# Mutations in a nanobody designed against a yippee-like protein

The target was a fungal yippee-like protein from Saccharomyceta, possibly a single domain of it. Its binding site consisted mostly of loops, with several basic side chains.

Target sequence: MGFRYTEYLDGQVYRCKKCGQHLTTHDDLMSKSFKGAMGTAYLFKKVVNIQEHEVVEKEMTTGKHLVCDITCGECTTTLGWKYIKAFEKQEKYKEDKYILEKYFMTAPRLSQQRFV

Starting nanobody (VHH): EVQLVESGGGLVQPGGSLRLSCAASGFLGRFYWESWVRQAPGKGLEWIGRIFPGGGTEYNPSLKSLVTISRDNSKNTLYLQMNSLRAEDTATYYCAREDFDVDEPEDIWGQGTTVTVSS

Here is the predicted structure of the unmutated complex.
Amino acid sequence: MGFRYTEYLDGQVYRCKKCGQHLTTHDDLMSKSFKGAMGTAYLFKKVVNIQEHEVVEKEMTTGKHLVCDITCGECTTTLGWKYIKAFEKQEKYKEDKYILEKYFMTAPRLSQQRFV
Amino acid sequence: EVQLVESGGGLVQPGGSLRLSCAASGFLGRFYWESWVRQAPGKGLEWIGRIFPGGGTEYNPSLKSLVTISRDNSKNTLYLQMNSLRAEDTATYYCAREDFDVDEPEDIWGQGTTVTVSS
Repeated sequence: MGFRYTEYLDGQVYRCKKCGQHLTTHDDLMSKSFKGAMGTAYLFKKVVNIQEHEVVEKEMTTGKHLVCDITCGECTTTLGWKYIKAFEKQEKYKEDKYILEKYFMTAPRLSQQRFV
Repeated sequence: EVQLVESGGGLVQPGGSLRLSCAASGFLGRFYWESWVRQAPGKGLEWIGRIFPGGGTEYNPSLKSLVTISRDNSKNTLYLQMNSLRAEDTATYYCAREDFDVDEPEDIWGQGTTVTVSS
């Protein structure tokens, strides 16, 4: 399994809890107020190093959506979903945005220390 | 209650090798990210590397050629193999279980084991 960074980054990186694959950054975080199957989920502008699965229609509390499940590109574990289409006007801001469930990700802290 | 206990430290000559152990009691650590970190006298913390639940590892680039992290799941024990030791590797070495919470992490640390590299 190759790690996707060769230096410590400024800012906060969210990574796959199972294998450490880089997924997204705090700068791409849009909202912490979502919910998935395993609890709290975060909405992001951009997520990388993932596999997107088939588009399906889902009826959600906020109306009908087209979504695809996303999994980690390295270890294939479940991560969340991508919004493809929102049928309600008020929900259109979600289109082409990504949900990562908090349960499947983490933000490493120890490796971000700089020593002089 | 989870406790981490490092062992295997001591005096070693320059150029030597040493293997440190980290025994976990209570909850097993193989479901978490586990790291080794060291602190040389008068210096800050230096992250050495980590092992993932699936067995993959990741190392501080400045140390990657000198160290190897492994885990024996049957003994619930994490290891740090260090080679070609130098005086600047003198430090207290800690193992840590990294908490997954992205907002309010509460990492668990051992008490440390001291390695002294001296001729």

Numbering was sequential along each chain and followed no antibody scheme. All structures were computed, and every statement about binding rested on prediction rather than measurement.

In the starting model, binder W33 in CDR1 lay against target R15, K17, G20, T106 and P108. CDR2 covered the target's K18–G20 loop, acidic CDR3 residues paired with target K32, K102 and R109, and the framework met target L110, S111 and F115. Each mutant was made from the baseline, the best nanobody up to that point.

## CDR2 and the flanks of CDR3

In the G54S/D107E mutant, the predicted interaction with the target was strengthened. Whereas glycine had only grazed target K18, serine hydrogen-bonded to its backbone and rested against K18 and C19. Position 107 traded a salt bridge with target R109 for contact with L110. The new hydrogen bonds may have helped, though neither mutation was isolated. Both entered the baseline.

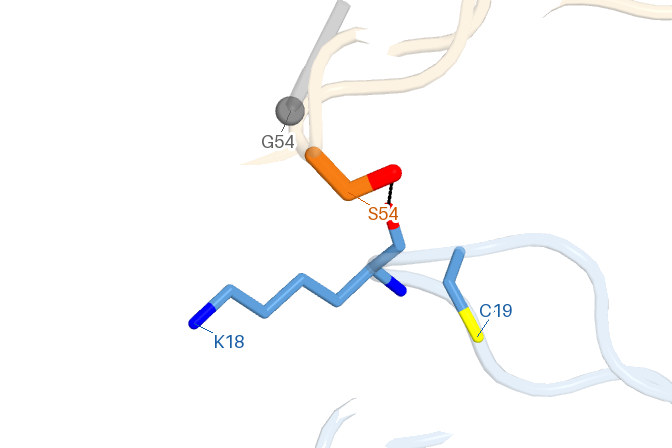
G54S beside target K18 and C19, with the old side chain gray, the new one orange and target residues blue. The close-ups each come from a single predicted structure, whose polar contacts are dashed; the discussion ignores those that don't recur across predictions.

The computed consequence of R50G/S54K for complex formation was a large loss, with no reliable placement of the binder. Binder R50, although near the like-charged target R15, had hydrogen-bonded to the target L110 backbone. Losing that bond, or adding positive charge beside target K18, could have been responsible. The baseline stood.

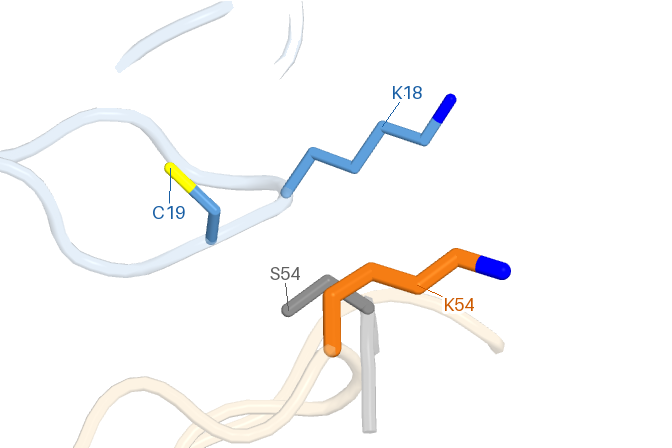
S54K beside target K18 and C19.

In silico, F52D/A96E/F100S lowered affinity sharply and was discarded. Binder F52 had covered target C19 and G20, whereas binder A96 and F100 had made only marginal contacts. No dependable complex emerged, so a penalty for replacing the ring at 52 with a charge remained an inference.

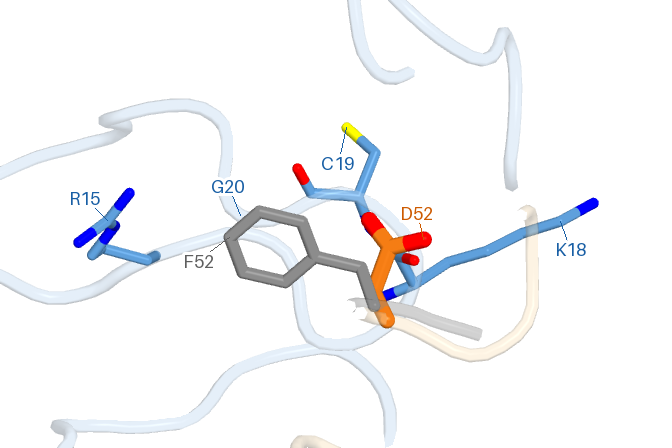
F52D, superimposed on the baseline pose, near target R15 and K18–G20.

In the F52V/E98Y mutant, also rejected, the modelled interaction was greatly weakened and its geometry uncertain. Valine offered less surface to target C19 and G20, and tyrosine removed a carboxylate that had hydrogen-bonded to the backbone of target R109 and L110.

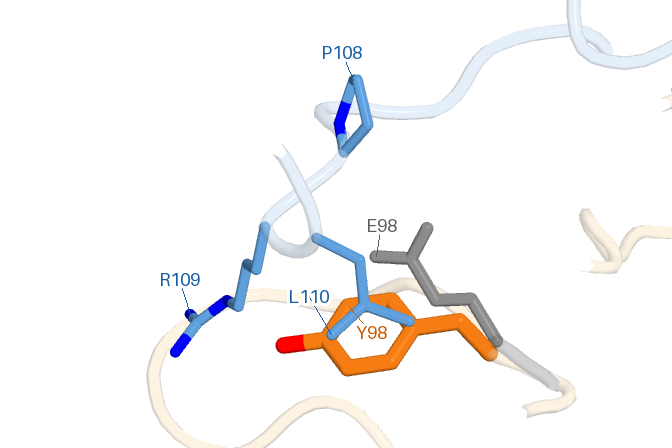
E98Y, superimposed on the baseline pose, near target P108, R109 and L110.

For S54F/E98V/P105W, the predicted result was a large loss of binding, without a credible pose. Two hydrogen-bonding side chains became hydrophobic, and a bulky indole replaced the proline against target R109. Any of these could have disrupted the fit, and none was kept.

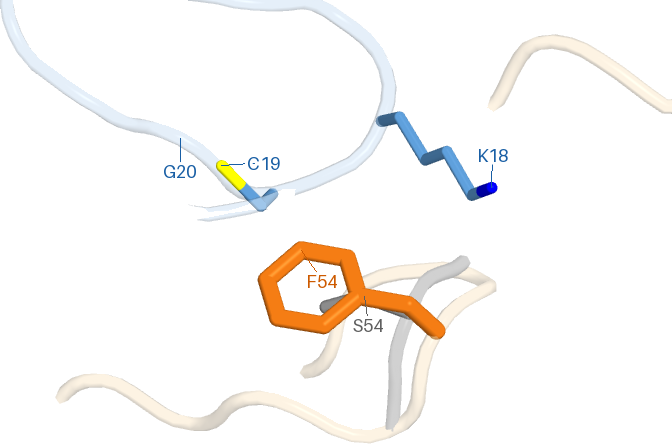
S54F, superimposed on the baseline pose, near target K18–G20.

## CDR1, CDR2 and the middle of CDR3

F31R/S54R was expected to lower affinity and was dropped. Binder F31 had leaned on target K17 and K18, but arginine scarcely reached K18. Binder R54 retained the main-chain bond to target K18 and reached C75, yet lacked serine's side-chain bond. Both mutations also brought positive charge toward a basic loop.

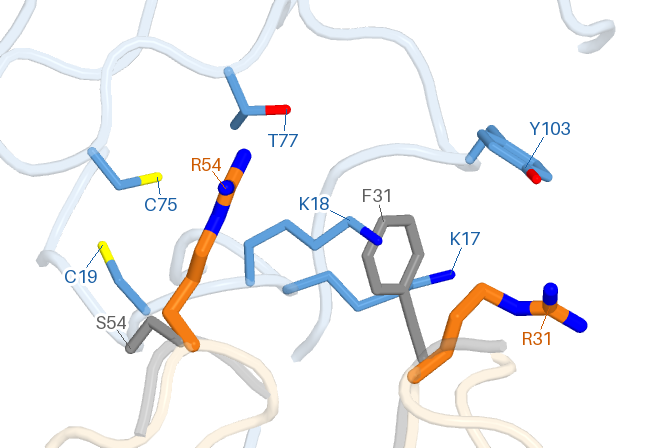
S54R and F31R near target K17, K18, C19 and C75.

In the F100L/D103L/P105K mutant, the computed interaction was weakened, leaving the baseline unchanged. Binder L100 gained a backbone hydrogen bond to target K17. However, D103L removed salt bridges to target K32 and K102 and a hydrogen bond to Y42, while P105K put like charge beside target R109. These costs probably outweighed the new bond.

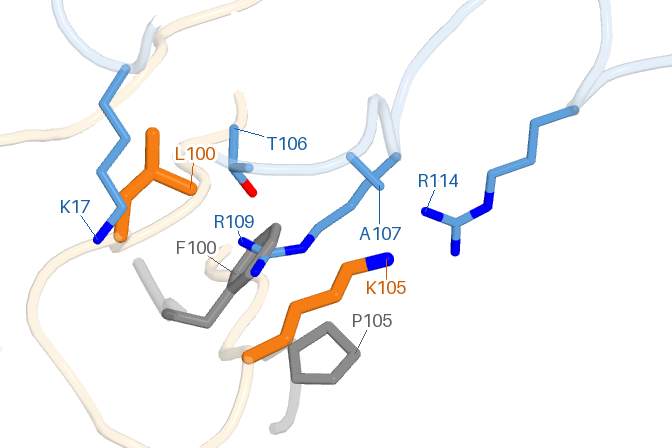
F100L and P105K near target K17, T106 and R109.

The modelled effect of S35Y/S54Y on complex formation was a large loss, and the pair was set aside. Binder S35 had just brushed target L110, and binder S54 had fitted against target K18 and C19. The rings may have been too large, but no trustworthy pose confirmed this.

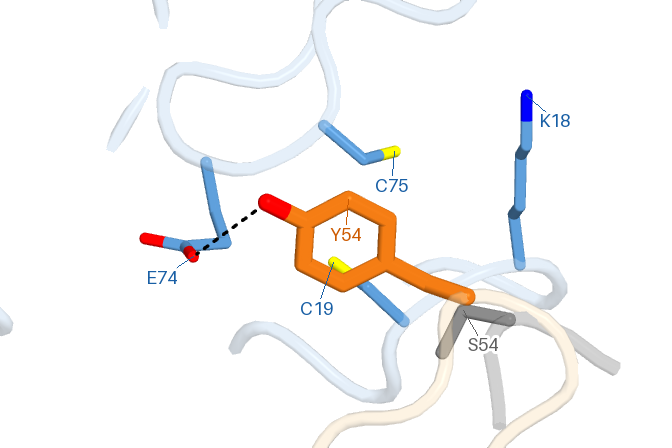
S54Y near target K18, C19, E74 and C75.

In silico, F100L/V102E/E104D raised affinity and became the baseline. Binder L100 lay against target K17 and bonded to it through the backbone, where phenylalanine had barely made contact. Binder E102 gave up valine's contacts, including target Y14 and Y42, and position 104 still had no steady partner. The pose shifted, bringing binder R30 and F31 onto target Y103 and binder E98 into a salt bridge with target R109, so the gain may have reflected the whole rearrangement.

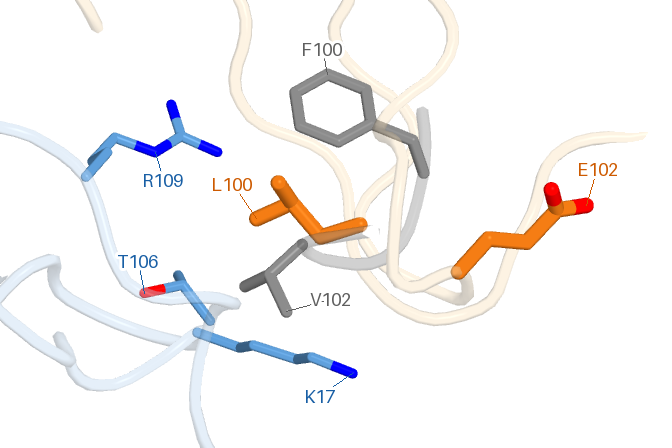
V102E and F100L near target K17, T106 and R109, with the previous binder superimposed on the new pose.

In the S54G/L100F/E107D mutant, the predicted interaction was much weaker, and these reversions were not adopted. They removed serine's side-chain bond to target K18 and leucine's backbone bond to K17. As the pose moved, binder F31 left both lysines. A restored salt bridge from binder D107 to target R109 evidently did not compensate.

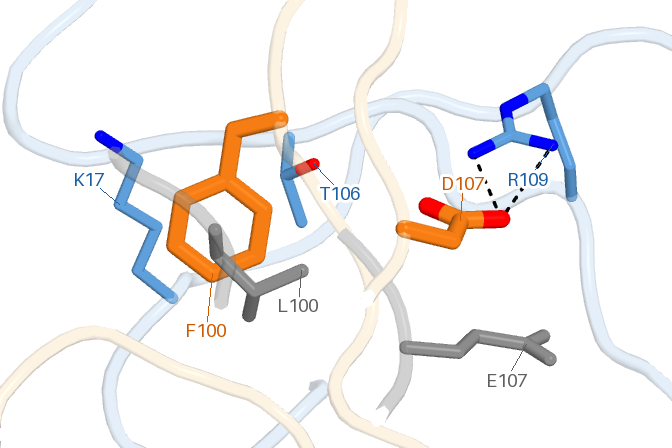
L100F and E107D near target K17, T106 and R109.

W33I/E107D brought a large computed loss of binding and was rejected. Tryptophan had spanned target R15, G20 and T106 and hydrogen-bonded to the K17 backbone; isoleucine kept only T106 in a shifted pose. Binder D107 again paired with target R109, making the missing indole the likelier cause.

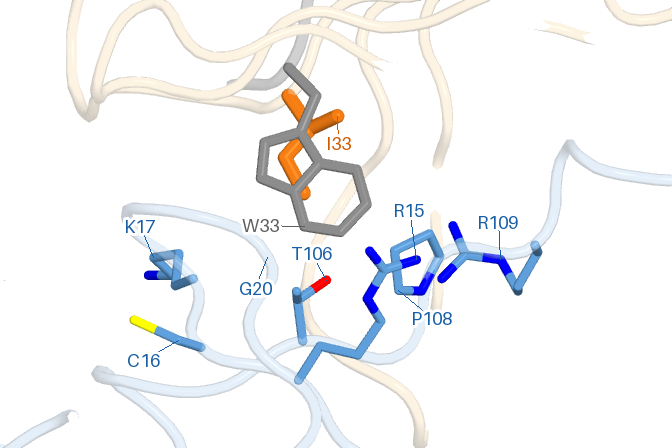
W33I near target R15, K17, G20 and T106.

## CDR3 and the target's C-terminal segment

P105A/E106F/E107D was expected to raise affinity and was carried forward. Binder E106 had lacked a stable partner, whereas phenylalanine settled against target Q113 and F115. Binder A105 and D107 made no steady contacts, suggesting that the aromatic ring contributed most. The pose also changed: binder W47 and R50 engaged target Q113, while binder F31 left target K17 and K18.

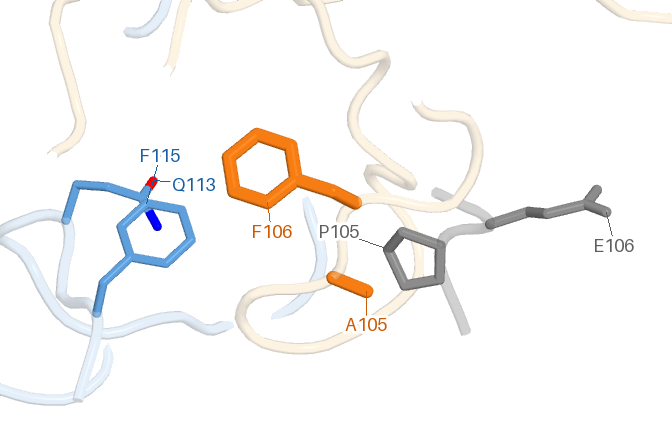
E106F and P105A near target Q113 and F115, with the previous binder superimposed on the new pose.

## Contacts around target R15–G20 and R109

In the F52Y/E58D/D104P mutant, the modelled interaction was greatly weakened, and the baseline was retained. The contacts did not readily explain this: binder Y52 added a hydrogen bond to target R15, and binder D58 preserved the salt bridge there. Proline may have distorted CDR3, since the pose shifted and binder E102 lost a backbone bond to target R109.

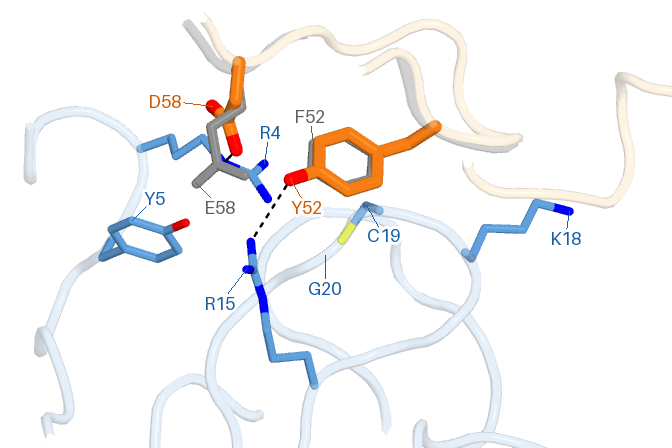
F52Y and E58D near target R15, C19 and G20.

The predicted consequence of W33I/P53G/L100F was a large loss, with no well-defined complex. The mutations removed the indole spanning target R15, G20 and T106, the proline against target K18, and the leucine whose backbone had bonded to target A107. Their effects could not be separated, and all were discarded.

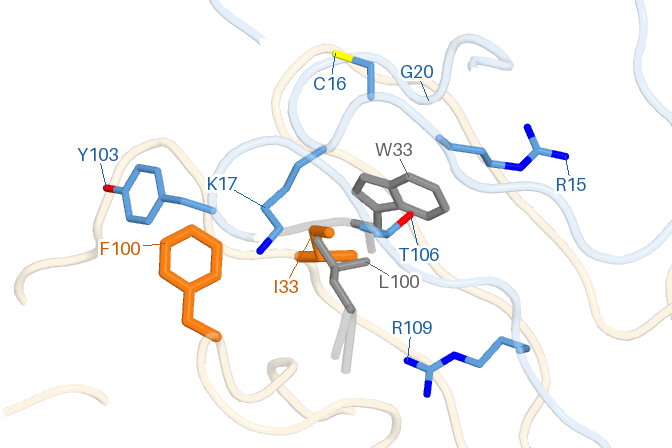
W33I and L100F near target R15, K17, G20 and T106.

In silico, S54G/E58M/E98R lowered affinity steeply, gave no reliable pose and was dropped. It eliminated the serine hydroxyl and the carboxylates paired with target R15 and R109. Arginine at 98 would plausibly have repelled that position's former partner.

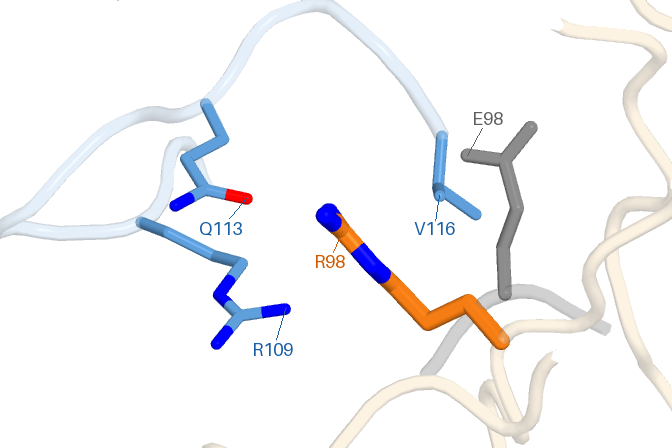
E98R near target R109, Q113 and V116.

In the F52V/S54D/D104T mutant, predicted binding was far weaker and the binder could not be placed with confidence. Binder D104 had only skimmed target R109 and L110, so disturbed CDR2 contacts along target K18–G20 seemed the likelier explanation. The baseline stood.

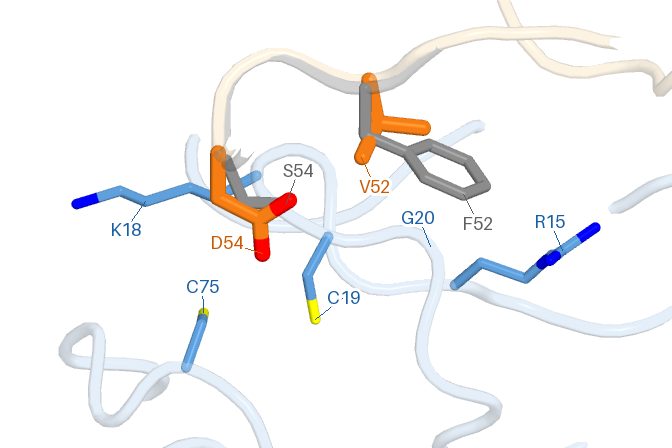
S54D and F52V, superimposed on the baseline pose, near target K18–G20.

For F52Y/S54A/D103R, the computed effect on complex formation was a loss, and the mutant was not kept. Tyrosine again bonded to target R15, but alanine lost serine's side-chain bond and packing with target K18. Binder R103 remained peripheral, although its charge may have suited the basic site poorly.

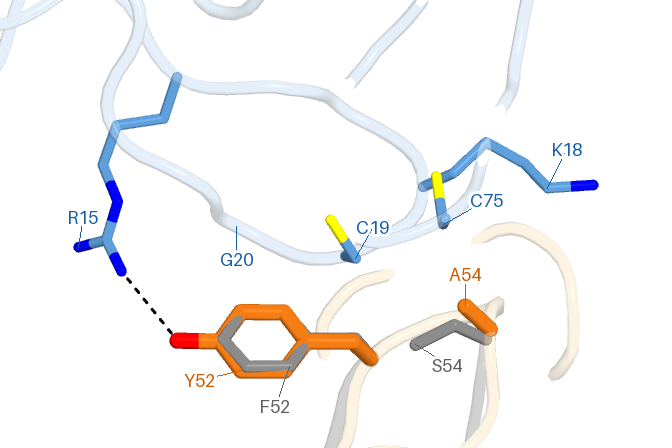
F52Y and S54A near target R15 and K18–G20.

W33K/L100Q/D104Q was expected to lower affinity greatly and was rejected. Lysine replaced the broad indole beside target R15, and polar glutamine replaced the leucine against target K17 and T106; position 104 had made little contact. Repulsion and lost packing were plausible causes, though the pose was unresolved.

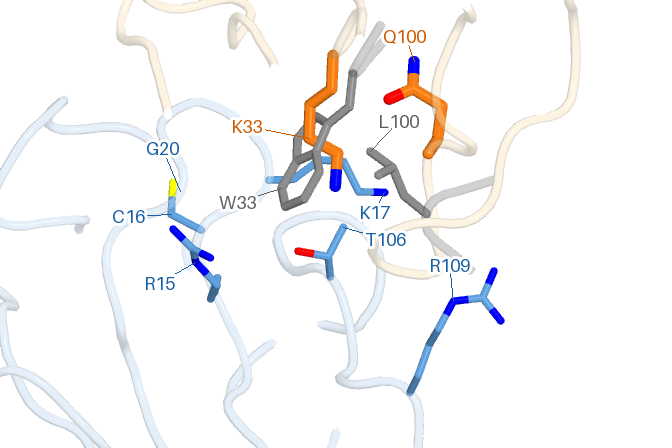
W33K and L100Q near target R15, K17, G20 and T106.

## The complete interface

The best design was the P105A/E106F/E107D mutant, predicted to bind far better than the starting nanobody. Overall it carried G54S, F100L, V102E, E104D, P105A and E106F, with position 107 restored to aspartate.

Final sequence: EVQLVESGGGLVQPGGSLRLSCAASGFLGRFYWESWVRQAPGKGLEWIGRIFPSGGTEYNPSLKSLVTISRDNSKNTLYLQMNSLRAEDTATYYCAREDLDEDDAFDIWGQGTTVTVSS

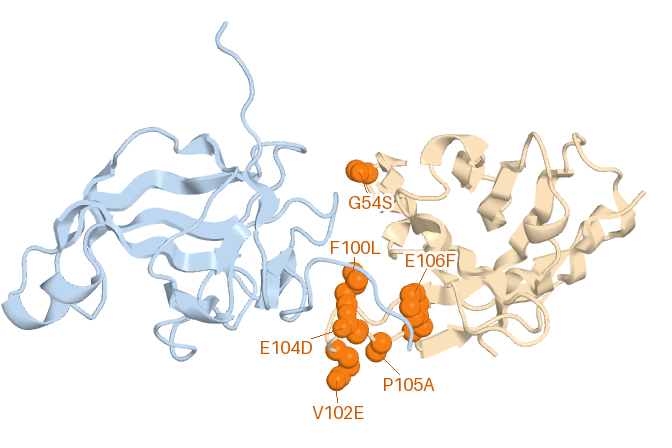
The final complex, with the target pale blue, the binder pale orange and side chains differing from the start as orange spheres.

Because mutations always came in groups, preferences at single positions were inferred. Around target R15–G20, the predictions favored tryptophan at binder position 33, for both packing and hydrogen bonding, phenylalanine at 52, and a small, hydrogen-bonding serine at 54. In CDR3 they favored leucine at 100, against target K17 and T106, and an aromatic ring at 106, which joined framework L45, W47 and W109 around target F115. Glutamates at binder positions 58 and 98 complemented target R15 and R109.

The predictions disfavored combinations that replaced binder W33 or F52, put bulky or charged residues at 54, removed salt-bridging acids, or added positive charge opposite this already basic surface.